Biochemist: The target is an OmpR/PhoB-type domain-containing protein from an Acidobacteriota bacterium: MLARIRAALRRSPSSAVSSLRTFASPDLEIDFETRKVRAGTKNVRLTPKEFELLRYLVSQPGKPVPHRELLQAVWGPDYGDQTDYLRVFITHLRKKIEPNPAKPQYILTDPWVGYRFAGSTG

The starting nanobody, numbered sequentially along its chain, is: QVQLVESGGGLVQAGGSLRLSCAASGILSPDSLLAWYRQDPGKQRALVARITGDGKTKYDDSVKGRFTISRDNAKNTVHLQMNSLKPEDTAVYYCNAADIEEADFYWGQGTQVTVSS

The predicted pose of the binder on its target:
């Protein structure tokens, strides 16, 4: 008997919230409560800052996040001009979570602006 | 886990020179960025100069042509040669490492540079 109820797929419009508990796609899974990340079939170890970087981008799906905003959100208010460092950190994060880091599908670059998470359906 | 130790600060007359040094202990990735920041009283730390693992440099406009950042990859050290010093160069200078593996920053304790007129 397969009378199991799939409550996790049911959503009420009146109780919908923007805060994420999980993100799930075929080749990237993120549990924001446990801080576990799976890329493809592998569990991926992110450093605390790498996780916060990913969390901040995912929390604003489809929105270009300016360099300064991202730097301040993850490293604090004393940051904002370290775009070269941010680019290197993003490159390293892509190597951990993208199926093809050279052609990213989750963390996209918006030239001259910042970065965007593209994992949500439009 | 990475410790940064600055040296070479002090008191110098305007027009003089100082050489700041910073030794990084612990494990840094070869691609880590090394930098010098300064902090004026009541202000946020500001980038003075940074150097990548492969030697590419960037300078604040106010020090360009007077300061030179360099690194010794074998010793994991970074230096700031400060020439033609001015009283407005007076500040606490901090060594900084951007650790690519950790996606984070490490800071030294700072060294005072005082330029008297």
């Amino acid at each position: 008997m397969l009378a199991r109820i799939r409550a996790a797929l049911r959503r009420s419009p009146s109780s919908a919230v923007s805060s994420l508990r999980t993100f799930a796609s075929p080749d990237l899974e993120i549990d924001f409560e446990t801080r576990k990340v799976r890329a493809g079939t592998k569990n991926v170890r992110l450093t605390p800052k790498e996780f916060e970087l990913l969390r901040y981008l995912v929390s604003q799906p489809g929105k270009p996040v300016p360099h300064r905003e991202l730097l301040q959100a993850v490293w604090g208010p004393d940051y904002g001009d370290q775009t070269d460092y941010l680019r290197v950190f993003i490159t390293h994060l892509r190597k951990k979570i993208e199926p093809n880091p050279a052609k990213p599908q989750y963390i996209l670059t918006d030239p001259w602006v910042g970065y965007r998470f593209a994992g949500s359906t439009g | 886990q990475v410790q940064l130790v600055e040296s070479g600060g002090g008191l110098v007359q305007a027009g003089g020179s100082l050489r700041l040094s910073c030794a990084a202990s612990g494990i840094l990735s070869p691609d880590s960025l090394l930098a010098w920041y300064r902090q004026d009283p009541g202000k946020q730390r500001a980038l003075v100069a940074r150097i990548t693992g492969d030697g590419k440099t960037k300078y604040d406009d106010s020090v360009k042509g007077r300061f030179t950042i360099s690194r010794d990859n074998a010793k994991n050290t970074v230096h700031l040669q400060m020439n033609s010093l001015k009283p407005e160069d007076t500040a606490v200078y901090y060594c900084n490492a951007a650790d690519i593996e950790e996606a984070d920053f490490y800071w030294g304790q700072g060294t005072q540079v005082t330029v008297s007129s």

Structural biologist: All structures and binding outcomes here are computed predictions, not measurements.

Biochemist: Is the Ala98Phe mutant a stronger binder than its parent, the starting design?

Structural biologist: No, it is predicted to be far weaker. Ala98, in the binder's CDR3 loop, rests against target Tyr85 and Phe89, while phenylalanine keeps only Tyr85. Binder Asp104 gains a hydrogen bond to target Trp75, but the loop loses backbone hydrogen bonds to target Thr47 and Trp75, suggesting that the ring displaces it.

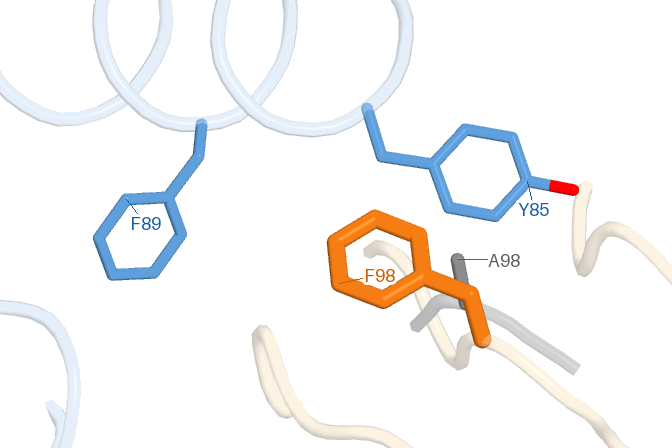
Ala98Phe is shown with the old side chain in gray, the new one in orange, and target Tyr85 and Phe89 in blue. These views use one predicted model apiece and draw its polar contacts as dashes; the discussion ignores those that don't recur across predictions.

Biochemist: Tell me what Arg50Lys + Glu101Gln does to affinity.

Structural biologist: It lowers predicted affinity. In CDR2, lysine preserves Arg50's salt bridge to target Asp84 but loses its contact with target Tyr85, perhaps for lack of arginine's flat guanidinium group. CDR3 residue 101 only grazes the target before and after. Neither substitution can be blamed separately.

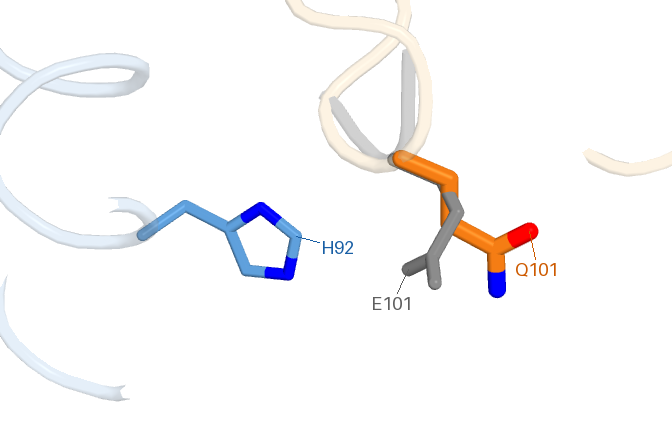
Glu101Gln is shown with target His92.

Biochemist: Is Ala103Phe better, worse or the same as the parent for binding?

Structural biologist: Worse, by prediction. Ala103 in CDR3 touches target Glu50 and Phe89, and its backbone hydrogen-bonds to Trp75. Phenylalanine keeps these and adds target Lys49, Leu53, His92 and Leu93, but binder Glu102 loses its backbone bond to target Thr47. The added bulk may shift the loop.

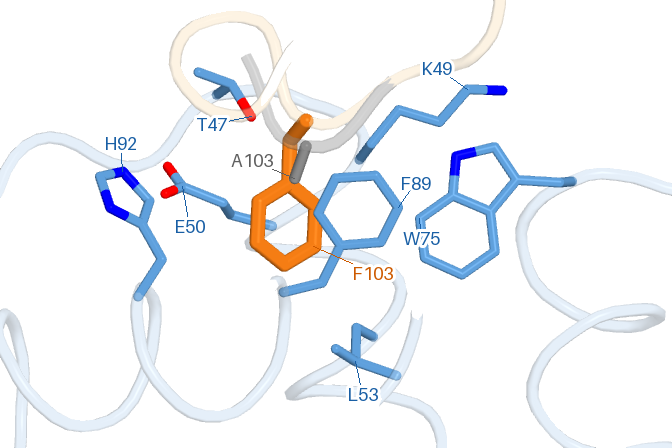
Ala103Phe appears among target residues including Lys49, Glu50, Trp75 and Phe89.

Biochemist: Gain, loss or no change from Glu101Ser?

Structural biologist: Essentially no predicted change, so the parent stays. Glutamate skims target Thr47, Glu50 and His92, and serine skims the first two. This side chain seems to contribute little.

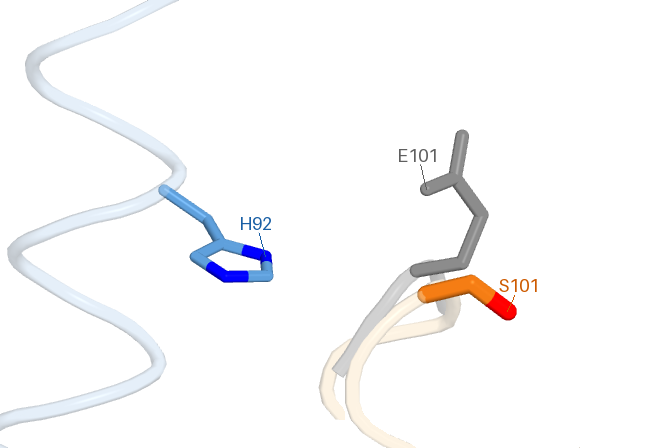
Glu101Ser is drawn with target His92.

Biochemist: Relative to the parent, would Leu33Ile + Ala103Trp be expected to raise or lower binding?

Structural biologist: Lower it greatly, most likely. In the parent, CDR1's Leu33 lies against target Tyr85 and Ala103 against target Glu50 and Phe89. The mutant cannot be placed reliably. Tryptophan's bulk is a plausible cause, but the pair does not isolate it.

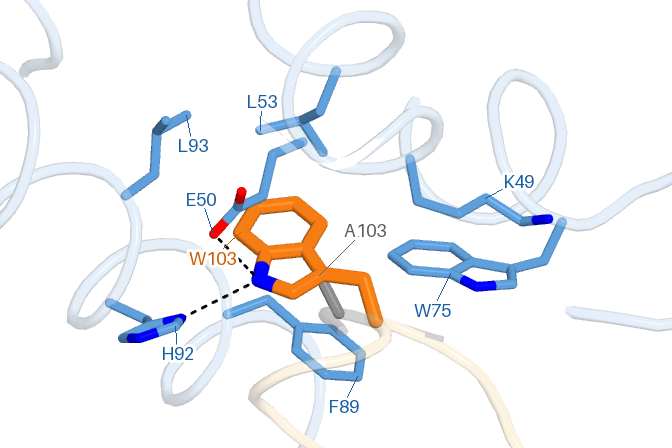
Ala103Trp appears among target residues including Glu50, Trp75, Phe89 and His92.

Biochemist: Is Phe105Leu a stronger binder than the parent?

Structural biologist: Yes, it is predicted to be stronger, and it becomes the parent. At this CDR3 position, both side chains nestle among target Trp75, Tyr79, Tyr85 and Phe89. Binder Asp104 loses contact with target Lys49, but new hydrogen bonds join binder Gln44 to target Arg68, and binder Asn96 to target Tyr79 and Tyr85. Leucine, smaller but still hydrophobic, may let the surfaces settle together.

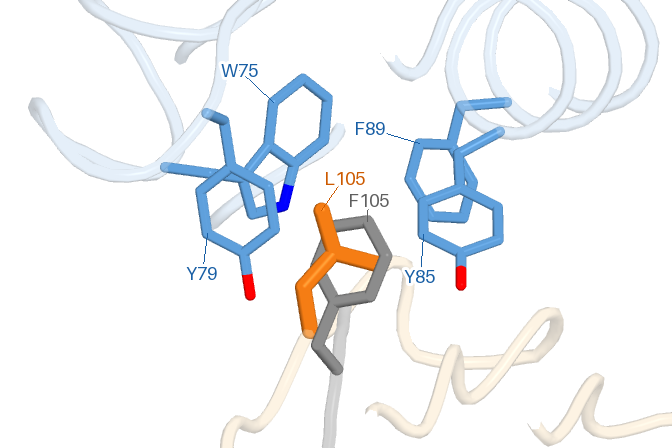
Phe105Leu is shown with target Trp75, Tyr79, Tyr85 and Phe89.

Biochemist: Tell me what Ala98Val does to affinity.

Structural biologist: It sharply lowers computed affinity. Alanine in this parent touches only target Tyr85. Valine also reaches Phe89, and binder Tyr37 gains a hydrogen bond to target Tyr85, but the recently gained bonds to target Arg68 and Tyr79 disappear. Even a small branched side chain may wedge the surfaces apart.

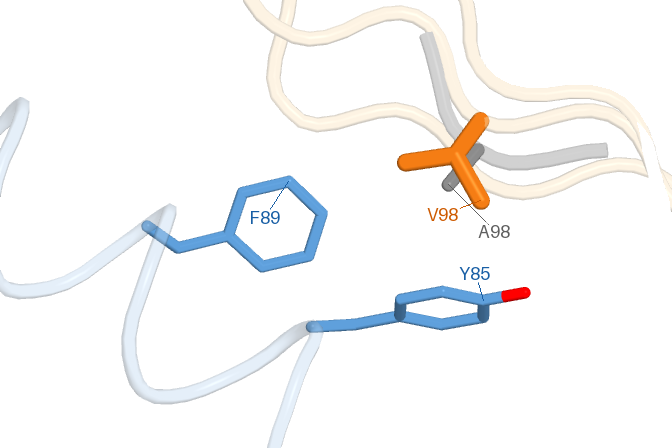
Ala98Val is drawn with target Tyr85 and Phe89.

Biochemist: Does Ala103Val bind better, worse or the same?

Structural biologist: Worse, as modelled. Valine retains alanine's contact with target Phe89 and its backbone bond to Trp75, and adds target Lys49, Glu50 and His92. The contacts don't explain the decline, though crowding charged residues with a nonpolar group could be costly.

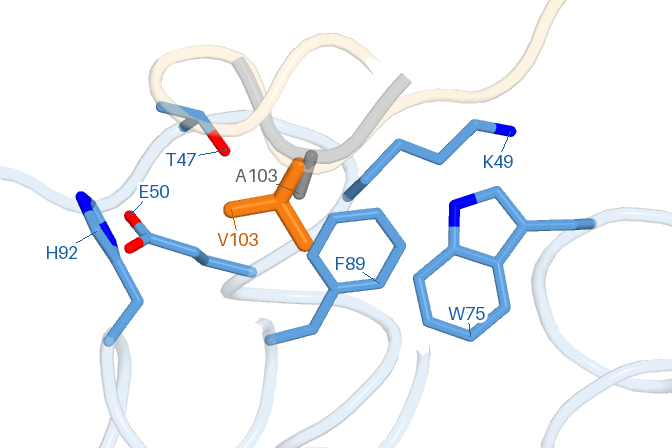
Ala103Val appears among target residues including Lys49, Glu50, Phe89 and His92.

Biochemist: Gain, loss or no change from Leu105Val?

Structural biologist: A large predicted loss. Leucine reaches into the target's aromatic cluster, whereas the valine mutant has no dependable bound arrangement. Valine is shorter and branches next to the backbone, so it may fail to fill that space.

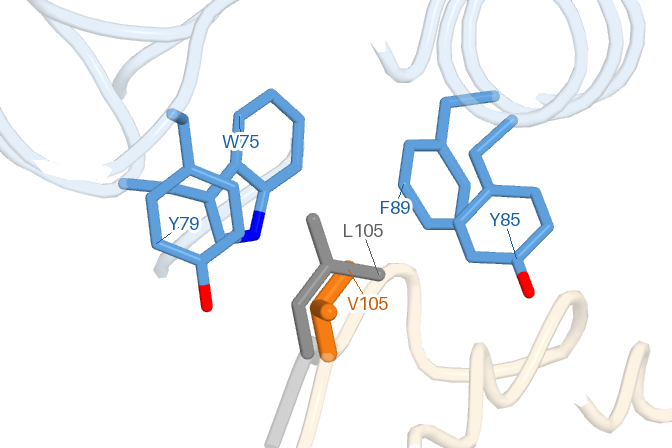
Leu105Val is shown with target Trp75, Tyr79, Tyr85 and Phe89.

Biochemist: On the parent carrying Leu105, would Ala98Phe be expected to raise or lower binding?

Structural biologist: Lower it, most likely by a lot. Alanine sits against target Tyr85, but with phenylalanine the complex is too uncertain to read. The smaller residue at binder position 105 apparently makes no room for a ring here.

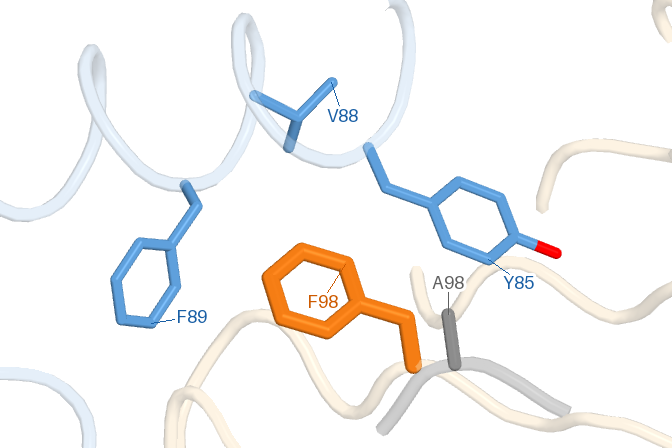
Ala98Phe is drawn with target Tyr85, Val88 and Phe89.

Biochemist: Is Ala103Leu a stronger binder than the parent?

Structural biologist: No, weaker in the prediction. Leucine keeps the backbone bond to target Trp75 and the Phe89 contact, and spreads onto target Lys49, Glu50, Trp75 and His92. As with phenylalanine and valine, touching more of this partly charged patch does not mean fitting it better.

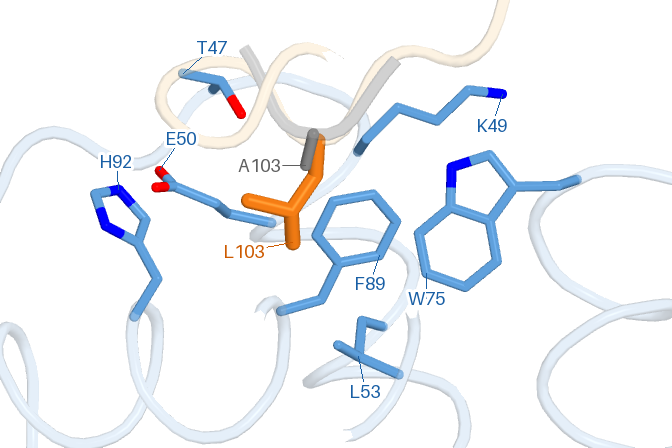
Ala103Leu appears among target residues including Lys49, Glu50, Trp75 and His92.

Biochemist: Tell me what Asn96Ser does to affinity.

Structural biologist: It lowers predicted affinity greatly. Asn96, at the base of CDR3, hydrogen-bonds to target Tyr79 and Tyr85. Serine holds only Tyr85, probably because it is too short to bridge them. Binder Ala103 also loses its backbone bond to target Trp75, so the effect seems to travel along the loop.

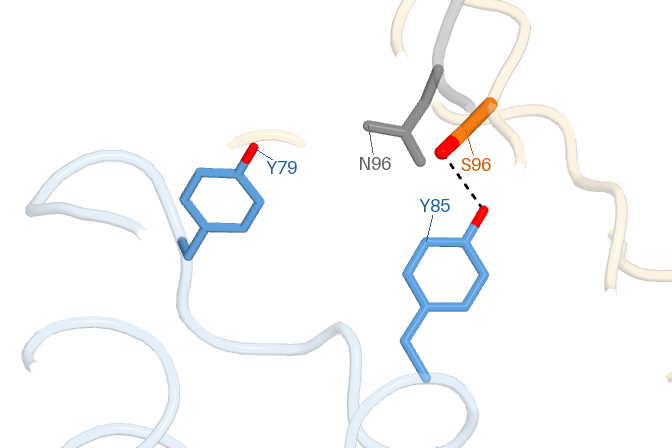
Asn96Ser is shown with target Tyr79 and Tyr85.

Biochemist: Is Ala98Leu better, worse or the same for binding?

Structural biologist: Far worse, as computed. Alanine's contact with target Tyr85 gives way to an unreliable placement of the whole binder. Leucine is neither aromatic nor branched beside the backbone, so size looks like the shared problem at this position.

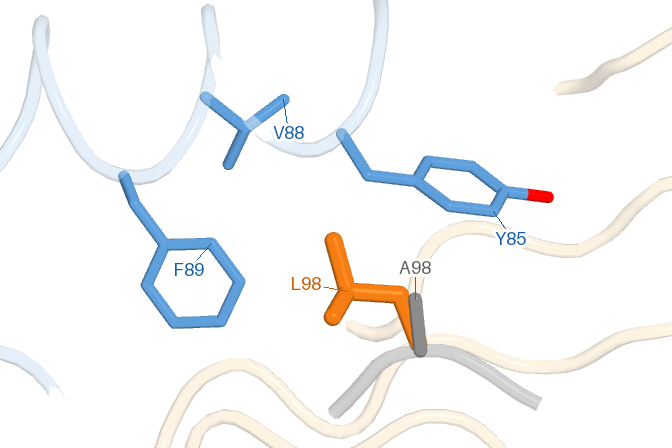
Ala98Leu is drawn with target Tyr85, Val88 and Phe89.

Biochemist: Gain, loss or no change from Leu33Ile alone?

Structural biologist: A predicted gain, and Ile33 joins Leu105 in the parent. Both isomers lean on target Tyr85 from CDR1, so the contacts don't reveal why. The result does suggest that tryptophan was the trouble in Leu33Ile + Ala103Trp, although that mutant had a different parent.

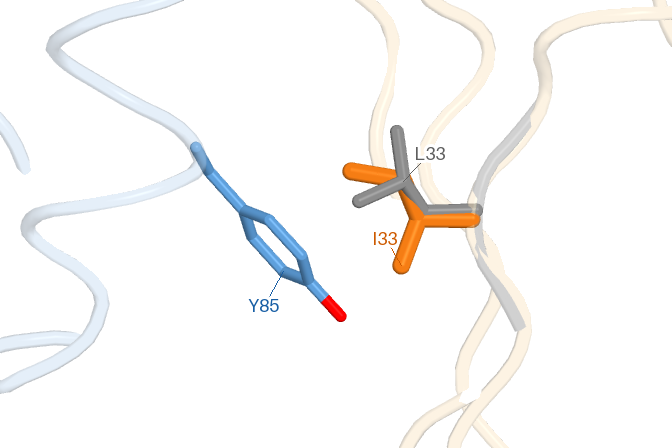
Leu33Ile is shown with target Tyr85.

Biochemist: Would Ala103Pro be expected to raise or lower binding relative to this parent?

Structural biologist: Most likely lower it steeply. No trustworthy complex emerges. Alanine touches target Phe89 and bonds to target Trp75 through its backbone. Proline restricts backbone shape and lacks the amide hydrogen, and either feature could upset that arrangement.

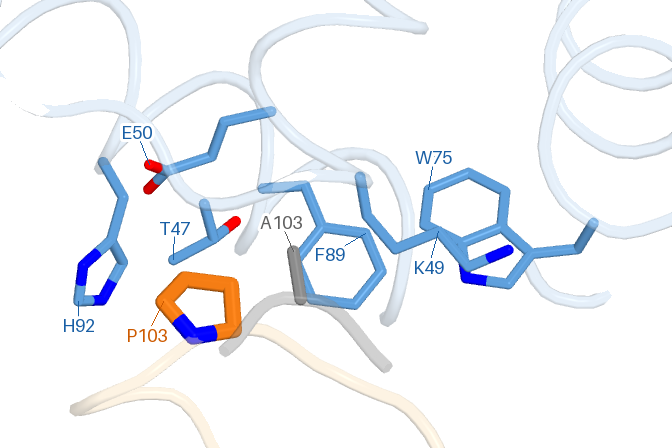
Ala103Pro appears among target residues including Glu50, Trp75 and Phe89.

Biochemist: Is Glu102Tyr + Tyr106Leu a stronger binder than the parent?

Structural biologist: No, it is predicted to be far weaker. In the parent's CDR3, Glu102 makes a backbone hydrogen bond to target Thr47, and Tyr106 just brushes target Tyr79. The mutant's position is uncertain, so neither its contacts nor each substitution's share can be read.

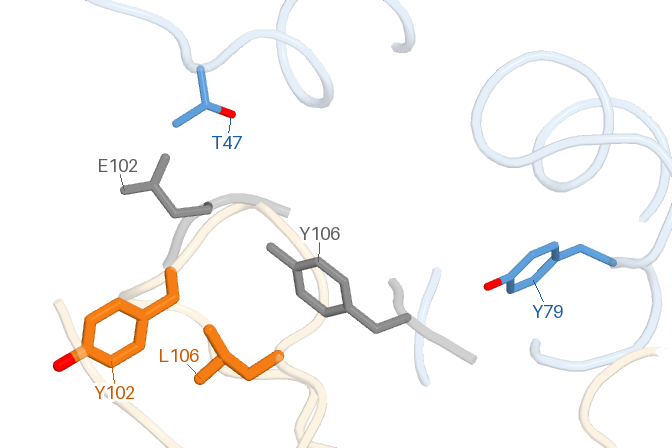
Glu102Tyr + Tyr106Leu is drawn with target Thr47 and Tyr79.

Biochemist: Tell me what Ala98Phe does to affinity now that Ile33 is present.

Structural biologist: It again lowers modelled affinity severely, leaving no credible bound structure. Binder residues 33 and 98 both touch target Tyr85 in the parent, but reshaping one apparently frees no space for the other.

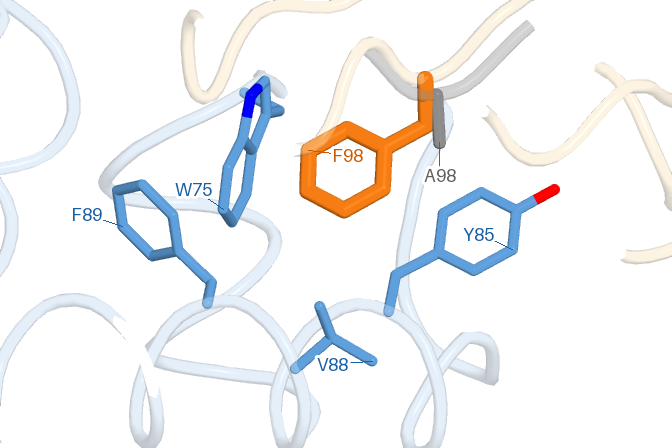
Ala98Phe is shown with target Trp75, Tyr85, Val88 and Phe89.

Biochemist: Does Tyr106Met bind better, worse or the same?

Structural biologist: Far worse, by prediction, with no reliable placement. The tyrosine's glancing contact with target Tyr79 doesn't explain so large an effect. Its ring may support the shape of CDR3, which would also fit the result for the pair containing Tyr106Leu.

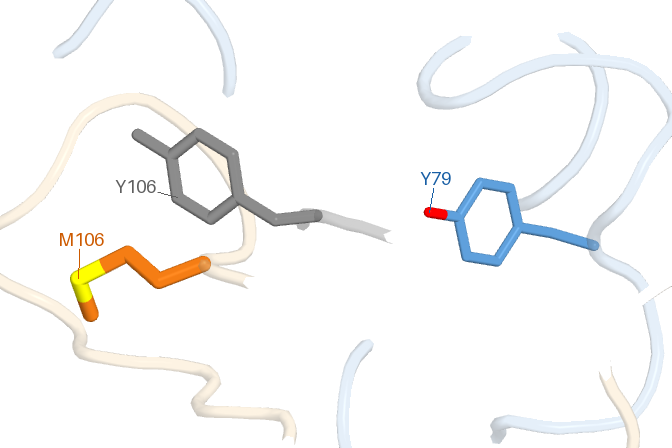
Tyr106Met is drawn with target Tyr79.

Biochemist: Gain, loss or no change from Gly53Ala + Ile100Leu?

Structural biologist: A predicted gain, and both are kept. In CDR3, Ile100 touches target Val88, Phe89 and His92, and leucine trades His92 for Tyr85. Binder Arg45 gains contact with target Asp78, while binder Asn96 loses its hydrogen bond to target Tyr85 and binder Tyr37 its close packing against target Gln82. Residue 53 in CDR2 has no consistent target contact in either form. Leucine may suit the hydrophobic patch better, or alanine may stiffen CDR2, but their effects are not separated.

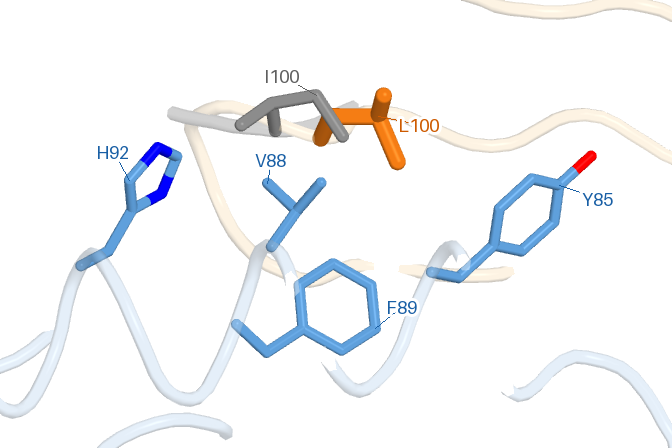
Ile100Leu is shown with target Tyr85, Val88, Phe89 and His92.

Biochemist: Which design is best overall?

Structural biologist: The one carrying Leu33Ile + Gly53Ala + Ile100Leu + Phe105Leu. It is predicted to bind far better than the start, with a confidently modelled interface. Its sequence is: QVQLVESGGGLVQAGGSLRLSCAASGILSPDSILAWYRQDPGKQRALVARITADGKTKYDDSVKGRFTISRDNAKNTVHLQMNSLKPEDTAVYYCNAADLEEADLYWGQGTQVTVSS

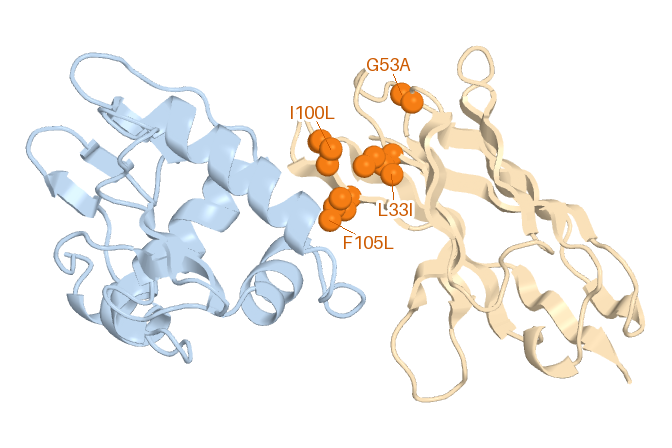
The final complex shows the target in pale blue, the binder in pale orange, and side chains that differ from the start as orange spheres.

Biochemist: What does this target want from a binder?

Structural biologist: The predictions favor medium-sized aliphatic side chains against the target's largely aromatic surface of Trp75, Tyr79, Tyr85, Val88 and Phe89. On the binder, that means leucine at 105, in preference to phenylalanine or valine, and isoleucine at 33. Leucine at 100 is also favored, though only seen together with Ala53.

Polar contacts surround that core. Binder Asn96 hydrogen-bonds to target Tyr79, binder Arg50 pairs with target Asp84, and the backbone at binder positions 102 and 103 bonds to target Thr47 and Trp75. The framework's Tyr37, Gln44, Arg45 and Trp107 meet target Gln82, Arg68, Asp78 and Tyr79 respectively, although no substitution tests them.

The predictions also favor keeping alanine at binder positions 98 and 103, and tyrosine at 106 despite its slight contact, while position 101 tolerates serine. They argue against shortening Asn96, placing proline at 103, or enlarging either alanine, even when the larger side chain touches more of the target.